# Reading an antibody interface with a helix-turn-helix regulator

The target is a helix-turn-helix transcriptional regulator from Erysipelotrichaceae. The site is a mostly helical surface that mixes charged, polar and hydrophobic side chains.

Target sequence: MTQQKGGYMKVDVDKLNEEIQKKEWSINELAKHSGVDKSTISRLLNGRSCSVATAQSLVSALGISSKKAGSIFFGN

Starting antibody Fv: VH: QVQLVQSGAEVKKPGASVKVSCKAFGYTFTDYYMHWVRQAPGQGLEWVGWIDPDENLARYAQKFQGRVTMTRDTSISTAYMELSRLRSDDTAVYYCARGSLGGSTDGGEYWGQGTMVTVSS VL: DIQMTQSPSSVSASVGDRVTIACQASQSVVLFLNWYQQRPGKAPQLLIYKATNLQSGVPSRFSGSGSGTDFTLTINSLQPEDFATYYCQQYLSLPYTFGGGTKLEIK

Here is the predicted structure of the unmutated complex.
């Protein structure tokens, strides 16, 4: 998932939200810790794809393992 | 193929504890959160909590905080919910459920058959 | 906690009728809303996920609509097997919460 900068990734938003809730974070707190704009996070939770860079920032902030990251953010 | 099999019915007195098991079959146990949901007789559904079996991390609804513990044994693909200091209003069917109540579609969502816990004097 | 209010609490209908069940969240849950069917003595079964998506194996006479705070489950052309209790459930934030249920009875 970290291979192609500038590419777009599909998102399992339900699994992503589970990881956010595991942290007990609001969307504001996720934005703060990840450096990803709140509007970008909101669009993502509404089912839009995201950039590889955004995926990497969210994975890092949420402390998601490589295995889980691949199930949440994927190509095609 | 995916199946969740729960332990049998329990009758308990107020003040006791109960531990319900949920054995998972047909999928990689650590890939999915396990949820616990209860339903009092004739009443609606109530979320109790969930466990991430990969990280052994659980979250509970506030009303159960301090009385519920969710654990798992990955070697036998089994999740557990223990509820202590039982009261009569804890009488319910307790369900385990996989696929998150957040509804990932790739693996579907599956529920155990339910475990009746009766708390009576 | 996000409160989920379902209406009506019960409805009497005939085979072939169209039934609409409403669910209102106390604050926006975006699209993180499921609909469940529960037949007597059985565990709930997922019908609709992410507000509008039909779960695999669920008949197309079921549909979901809405976003934010107002959601609707519609059952077109009721069949005998559809007489059950229906629940909405939000999964945006913990604790996950269910509506009070809607019992659908044969008239």
């Amino acid at each position: 998932m970290t291979q192609q900068k500038g590419g777009y990734m599909k998102v399992d938003v339900d699994k992503l939200n589970e990881e956010i809730q595991k942290k007990e974070w609001s969307i504001n707190e996720l934005a703060k810790h990840s450096g990803v704009d709140k509007s970008t996070i909101s669009r993502l939770l509404n089912g839009r794809s995201c950039s590889v860079a955004t995926a990497q920032s969210l994975v890092s902030a949420l402390g998601i393992s490589s295995k889980k990251a691949g199930s949440i953010f994927f190509g095609n | 193929q995916v199946q969740l099999v729960q332990s049998g019915a329990e009758v308990k007195k107020p003040g006791a504890s109960v531990k319900v098991s949920c054995k998972a079959f047909g999928y990689t146990f650590t890939d999915y959160y396990m949820h616990w949901v209860r339903q009092a007789p004739g009443q609606g559904l109530e979320w109790v909590g969930w466990i991430d079996p990969d990280e052994n991390l659980a979250r509970y609804a506030q009303k159960f905080q301090g009385r519920v513990t969710m654990t798992r044994d990955t070697s036998i693909s089994t999740a557990y919910m223990e509820l202590s200091r039982l009261r009569s209003d804890d009488t319910a069917v307790y369900y385990c459920a996989r696929g998150s109540l957040g509804g990932s579609t790739d693996g579907g969502e599956y529920w155990g058959q339910g475990t009746m816990v009766t708390v009576s004097s | 906690d996000i409160q989920m209010t379902q209406s009506p609490s019960s409805v009497s209908a005939s085979v072939g009728d169209r039934v609409t069940i409403a669910c209102q969240a106390s604050q926006s849950v975006v699209l993180f809303l499921n609909w469940y069917q529960q037949r007597p003595g059985k565990a709930p079964q997922l019908l609709i996920y992410k507000a509008t998506n039909l779960q695999s194996g669920v008949p197309s006479r079921f549909s979901g609509s809405g976003s934010g705070t107002d959601f609707t489950l519609t059952i077109n052309s009721l069949q005998p097997e559809d007489f059950a209790t229906y629940y909405c459930q939000q999964y945006l934030s913990l604790p996950y919460t269910f509506g009070g249920g809607t019992k659908l009875e044969i008239k």

Every structure and binding effect here comes from computation, and none from measurement. Numbering is sequential along each chain. Binder residues carry the label VH or VL, and unlabelled residues are the target's.

At the start, VH Asp52 and VH Glu55 form salt bridges with Lys22 and Lys68, while VH Arg59 pairs with Glu24. VL Phe32 lies against Val13, Asn17 and Leu45, and the CDR-L3 backbone hydrogen-bonds to Asn17 and Gln21. Each trial mutates the best design so far, called the parent.

## Trial 1: VH R59W and VH G103T

Problem: Would VH R59W with VH G103T strengthen the binder's grip?

Solution: No, the predicted grip is far weaker. In CDR-H2, VH Arg59 forms a salt bridge with Glu24 and hydrogen-bonds to the Lys22 backbone, while VH Gly103 in CDR-H3 only grazes Asp14. The variant cannot be placed reliably. Losing the charge pair is a plausible cause, but the two mutations cannot be judged separately.

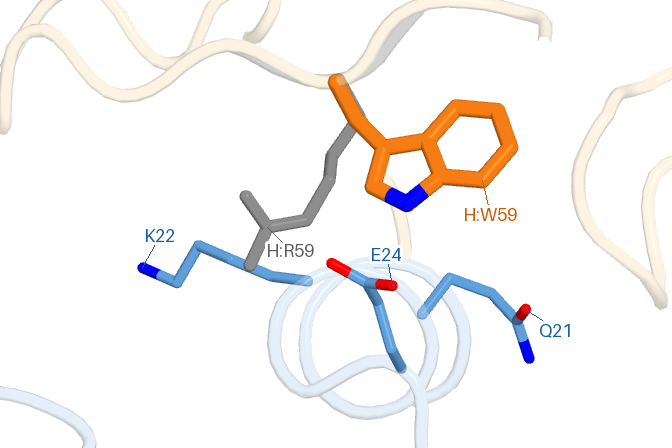
VH R59W overlaid on the parent's pose, with the old side chain gray, the new one orange, and target Gln21, Lys22 and Glu24 blue. Dashes in these pictures mark polar contacts in a single prediction; only those that persist from model to model count as bonds in the text.

## Trial 2: VH L101K and VL V30Y

Problem: Suppose we drop the pair VH L101K and VL V30Y. Would we miss a better binder?

Solution: Yes, it is predicted to bind far better and becomes the parent. In CDR-L1, VL Val30 hardly reaches Leu45 and Asn46. Tyrosine rests against both and against Ser42, to which it also hydrogen-bonds, and VL Leu31 now meets Asn46. VH position 101 in CDR-H3 has no lasting contact before or after. The ring's longer reach may explain the gain, though neither mutation is tested alone.

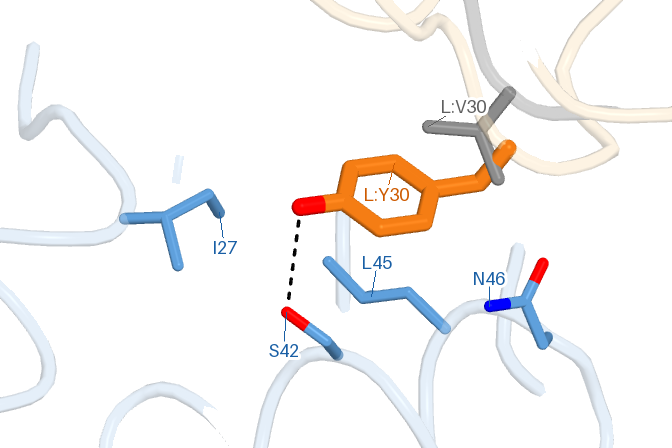
VL V30Y with target Ile27, Ser42, Leu45 and Asn46.

## Trial 3: VL Y30K

Problem: Determine whether VL Y30K retains, exceeds or falls short of the parent's binding.

Solution: It falls far short in the prediction. VL Tyr30 covers Ser42, Leu45 and Asn46, whereas the lysine variant yields no trustworthy pose. Lysine is long but flexible and charged, so this patch probably rewards a broad ring more than length alone.

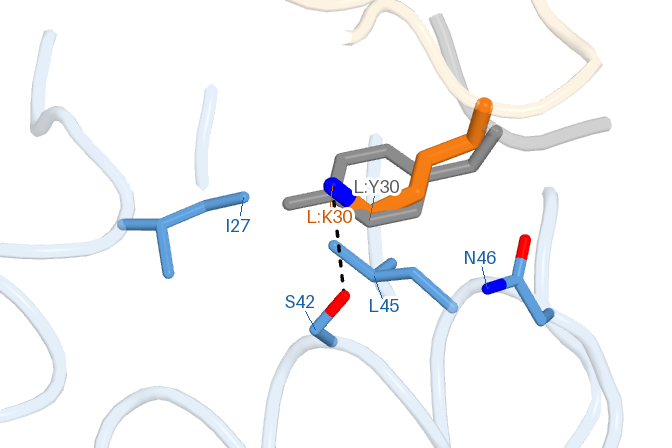
VL Y30K beside target Ile27, Ser42, Leu45 and Asn46.

## Trial 4: VL L31W

Problem: How would VL L31W change engagement with the target?

Solution: It greatly weakens predicted engagement. VL Leu31 in CDR-L1 rests on Asn46, and with tryptophan the binding arrangement becomes uncertain. The indole may be too bulky here, although no dependable structure shows a clash.

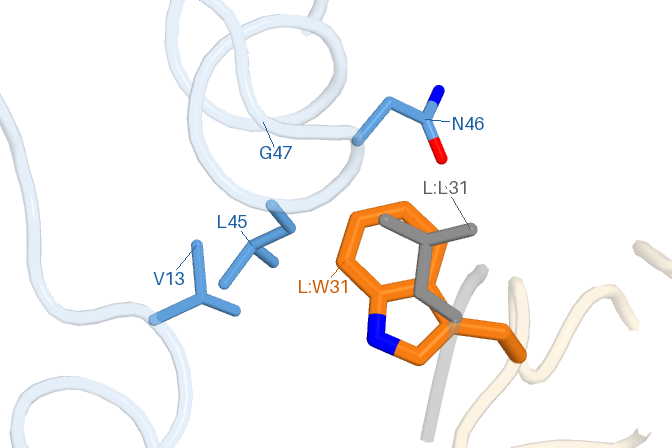
VL L31W with target Val13, Leu45, Asn46 and Gly47.

## Trial 5: VL L92N

Problem: Would VL L92N tighten the hold on the target?

Solution: No, the modelled hold is much weaker. VL Leu92 in CDR-L3 hydrogen-bonds through its backbone to Asn17 and Gln21, and asparagine keeps only the Gln21 bond. VL Tyr30 also loses its Ser42 bond while gaining contact with Ile27. The leucine side chain may help position the loops that make these bonds.

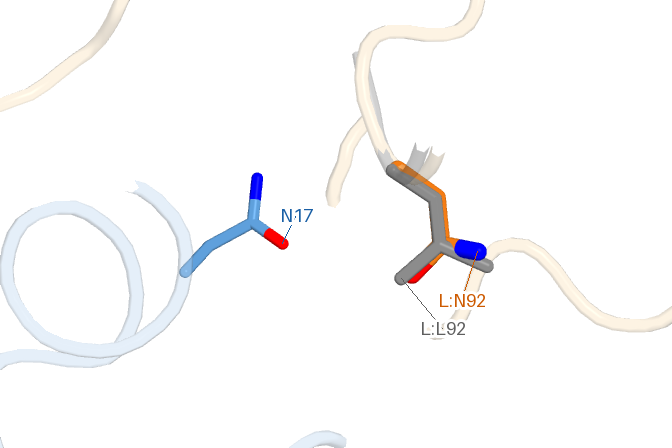
VL L92N near target Asn17.

## Trial 6: VL F32H

Problem: Would leaving VL F32H off the panel cost us a better binder?

Solution: No, drop it; predicted binding declines sharply. VL Phe32 in CDR-L1 spans Val13, Asn17 and Leu45, and the histidine variant has no reliable placement. A smaller, more polar ring is probably a poor partner for valine and leucine.

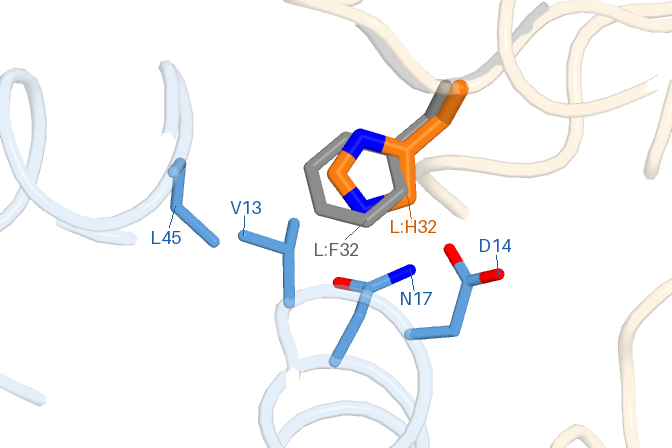
VL F32H with target Val13, Asp14, Asn17 and Leu45.

## Trial 7: VH G102S

Problem: Does VH G102S retain, exceed or fall short of the parent's binding?

Solution: It is predicted to fall short. VH Gly102 in CDR-H3 brushes Lys15, and serine brushes Asp14 instead. Such marginal contacts do not explain the loss.

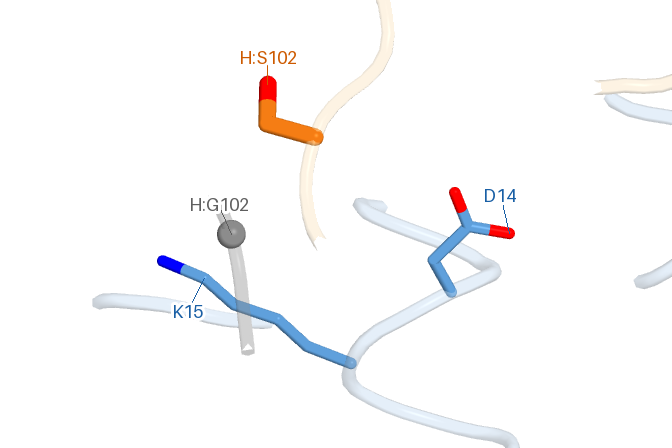
VH G102S near target Asp14 and Lys15.

## Trial 8: VL L92V

Problem: What would VL L92V do to engagement?

Solution: Computed engagement weakens greatly. As with asparagine, the backbone bond to Asn17 disappears, and VL Tyr30 trades its Ser42 bond for contact with Ile27. VL Tyr91 also lets go of Asp14, and VH Asp52 comes near the like-charged Glu18. Since valine is hydrophobic too, leucine's particular shape seems to matter.

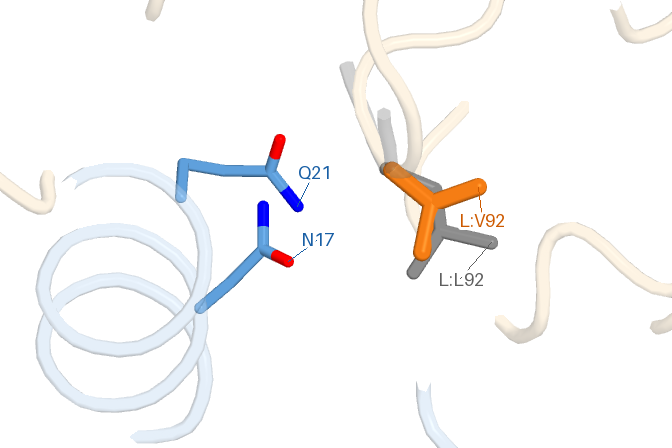
VL L92V with target Asn17 and Gln21.

## Trial 9: VL K50H and VL Y96H

Problem: Would VL K50H together with VL Y96H strengthen the grip?

Solution: No, the expected grip is far weaker. VL Lys50 in CDR-L2 skims Val13 and Asp14, and VL Tyr96 in CDR-L3 skims Gln21. The variant gives no convincing pose, and these light contacts reveal neither why nor which mutation is responsible.

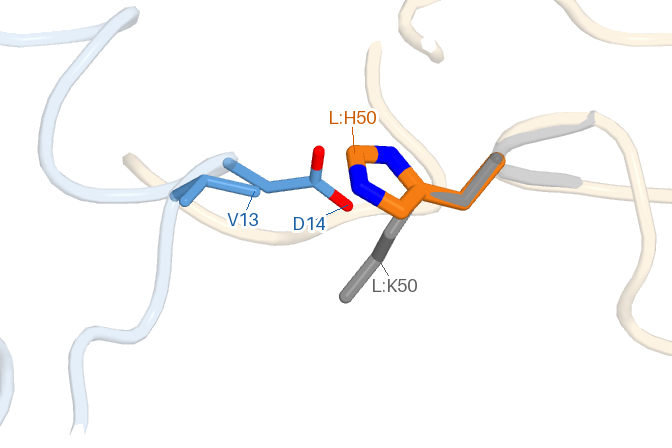
VL K50H overlaid on the parent's pose, near target Val13 and Asp14.

## Trial 10: VH D52Y and VH R59G

Problem: If we set aside VH D52Y with VH R59G, do we miss a better binder?

Solution: No, predicted binding falls steeply. In the parent, VH Asp52 pairs with Lys22, while VH Arg59 pairs with Glu24 and bonds to the Lys22 backbone. The variant lacks both charges and cannot be positioned with confidence. Charge matching in CDR-H2 probably matters, though neither mutation's share is known.

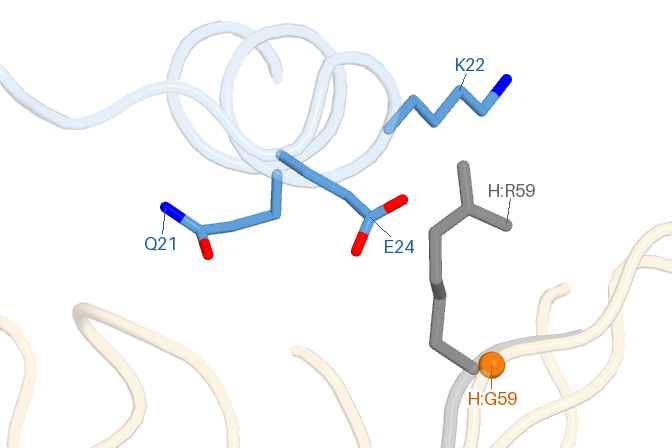
VH R59G overlaid on the parent's pose, with target Gln21, Lys22 and Glu24.

## Trial 11: VH G102L

Problem: Decide whether VH G102L matches, beats or trails the parent.

Solution: It roughly matches the parent's predicted binding and is not carried forward. Glycine's faint contact with Lys15 gives way to equally faint ones with Asp12 and Asp14. Since leucine is tolerated, bulk is unlikely to explain the loss with serine.

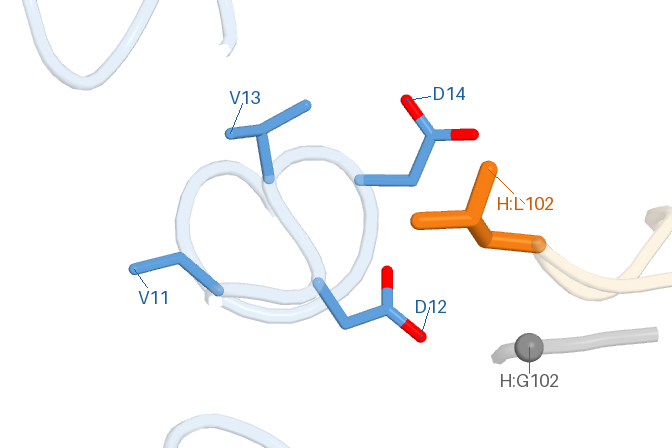
VH G102L with the parent overlaid on the new pose, near target Val11, Asp12, Val13 and Asp14.

## Trial 12: VH S100H

Problem: How would VH S100H alter engagement?

Solution: It strengthens modelled engagement and joins the parent. VH Ser100 in CDR-H3 has no consistent target contact, whereas histidine hydrogen-bonds to Asp14. The longer side chain presumably brings a donor within reach of the carboxylate.

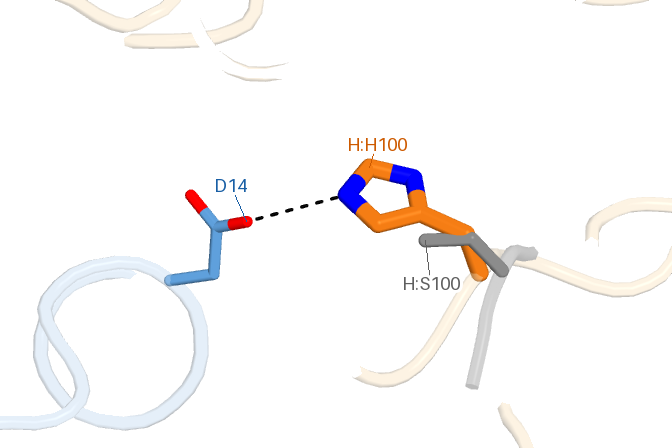
VH S100H beside target Asp14.

## Trial 13: VH G102D

Problem: Would VH G102D give a firmer grip?

Solution: No, the predicted grip loosens greatly. Glycine lightly touches Asp12 and Lys15 in this parent, and aspartate keeps only the touch on Lys15. VL Tyr91 also stops packing against Asp14. Repulsion from Asp12 and Asp14 may contribute, and the serine and leucine results suggest that polarity costs more here than size.

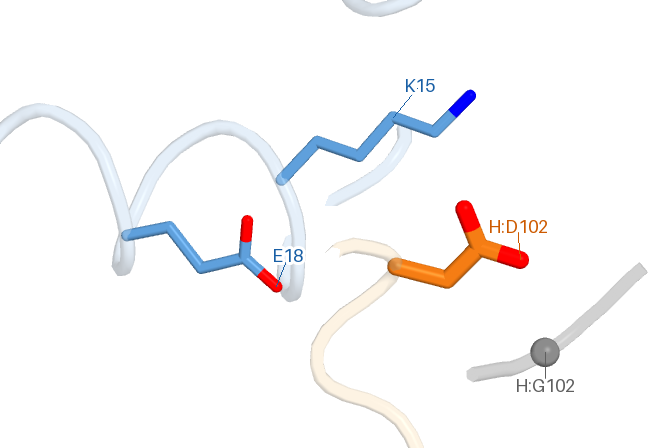
VH G102D with the parent overlaid on the new pose, near target Lys15 and Glu18.

## Trial 14: VL S93G

Problem: Suppose we drop VL S93G. Would we overlook a better binder?

Solution: Yes, keep it; it is predicted to bind better and becomes the parent. Serine and glycine alike only graze Gln21 from CDR-L3, but VH Trp50 gains a hydrogen bond to that residue. Glycine's small size or flexibility may let the neighbouring loops settle around it.

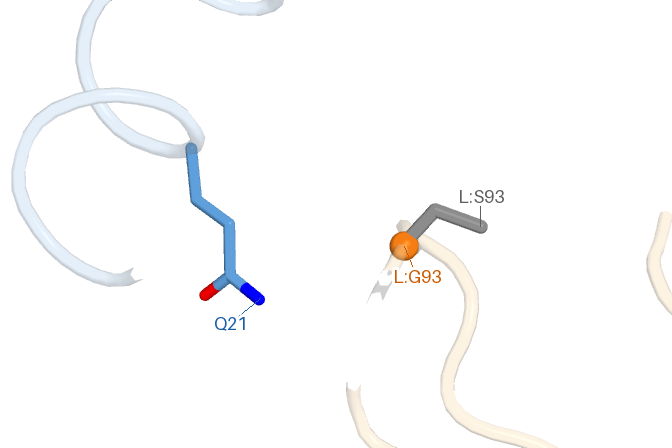
VL S93G near target Gln21.

## Trial 15: VL Y91H

Problem: Determine whether VL Y91H retains, exceeds or falls short of the parent's binding.

Solution: Its computed binding falls far short. VL Tyr91 in CDR-L3 leans on Asp14 and hydrogen-bonds to it. Histidine loses both interactions while keeping the backbone bonds to Asn17 and Gln21. Its shorter side chain probably cannot reach where the tyrosine hydroxyl does.

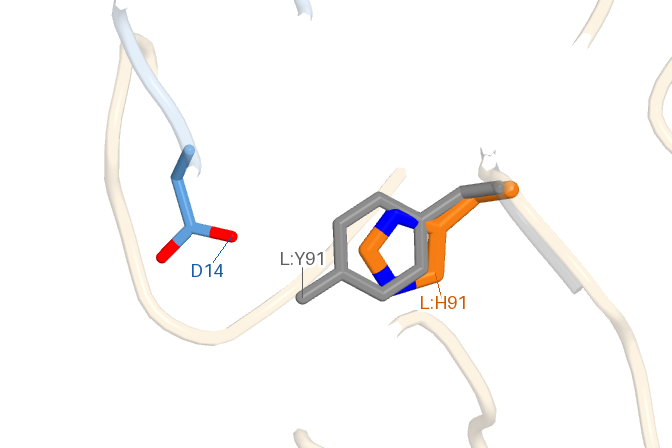
VL Y91H beside target Asp14.

## Trial 16: VL F32E

Problem: How would engagement respond to VL F32E?

Solution: It is predicted to weaken severely. The ring covering Val13, Asn17 and Leu45 is gone, and no dependable pose emerges. Burying a carboxylate against hydrophobic groups is costly, and together with the histidine result this suggests a need for a nonpolar side chain.

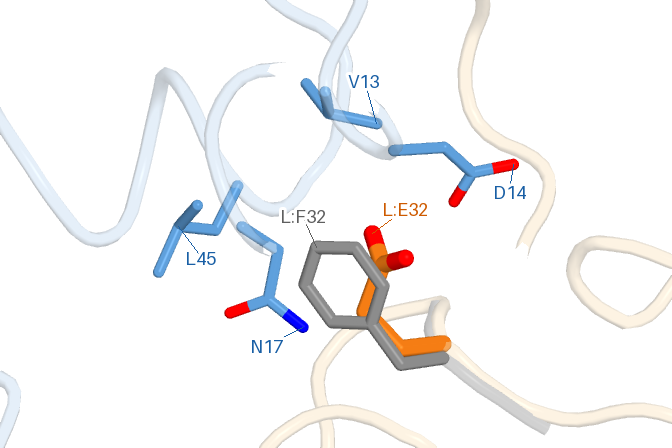
VL F32E overlaid on the parent's pose, with target Val13, Asp14, Asn17 and Leu45.

## Trial 17: VL Y96K

Problem: Would VL Y96K strengthen the hold?

Solution: No, predicted binding stays about level, and the parent is kept. VL Tyr96 now packs against Gln21 and hydrogen-bonds to it, whereas lysine scarcely reaches it. VH Trp50 loses its Gln21 bond, and packing is lost between VH Arg59 and Lys22 and between VL Tyr91 and Asp14. However, VH Tyr33 gains a hydrogen bond to Glu18, and VH Trp50 settles against Glu18 and Gln21, which may compensate.

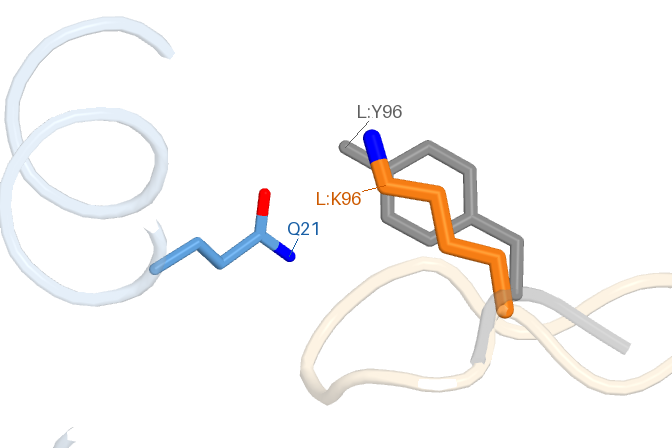
VL Y96K near target Gln21.

## What this target wants from a binder

The best design comes from trial 14. It carries VH S100H, VH L101K, VL V30Y and VL S93G, has a confidently modelled interface, and is predicted to bind far better than the start.

Final sequence: VH: QVQLVQSGAEVKKPGASVKVSCKAFGYTFTDYYMHWVRQAPGQGLEWVGWIDPDENLARYAQKFQGRVTMTRDTSISTAYMELSRLRSDDTAVYYCARGHKGGSTDGGEYWGQGTMVTVSS VL: DIQMTQSPSSVSASVGDRVTIACQASQSVYLFLNWYQQRPGKAPQLLIYKATNLQSGVPSRFSGSGSGTDFTLTINSLQPEDFATYYCQQYLGLPYTFGGGTKLEIK

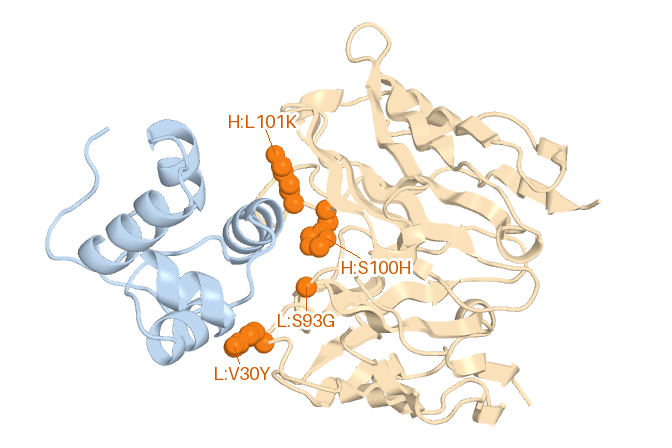
The final complex, with the target pale blue, the binder pale orange, and side chains that differ from the start as orange spheres.

In CDR-L1, the predictions favor VL Tyr30 against Ser42, Leu45 and Asn46, the moderately sized VL Leu31 on Asn46, and the nonpolar ring of VL Phe32 over Val13 and Leu45. In CDR-L3, they favor VL Tyr91 reaching Asp14, backbone bonds from VL Tyr91 and VL Leu92 to Asn17 and Gln21, and a small VL Gly93.

On VH, they favor keeping complementary charges, with VH Asp52 and VH Glu55 facing Lys22 and VH Arg59 facing Glu24, although none is mutated alone. VH His100 is also favored, but its Asp14 bond does not appear among the final model's contacts.

The predictions tolerate leucine at VH 102 and lysine at VL 96 without gain. They argue against serine or aspartate at VH 102, tryptophan at VL 31, asparagine or valine at VL 92, and trading the contacting rings at VL 30, 32 and 91 for smaller polar or charged side chains.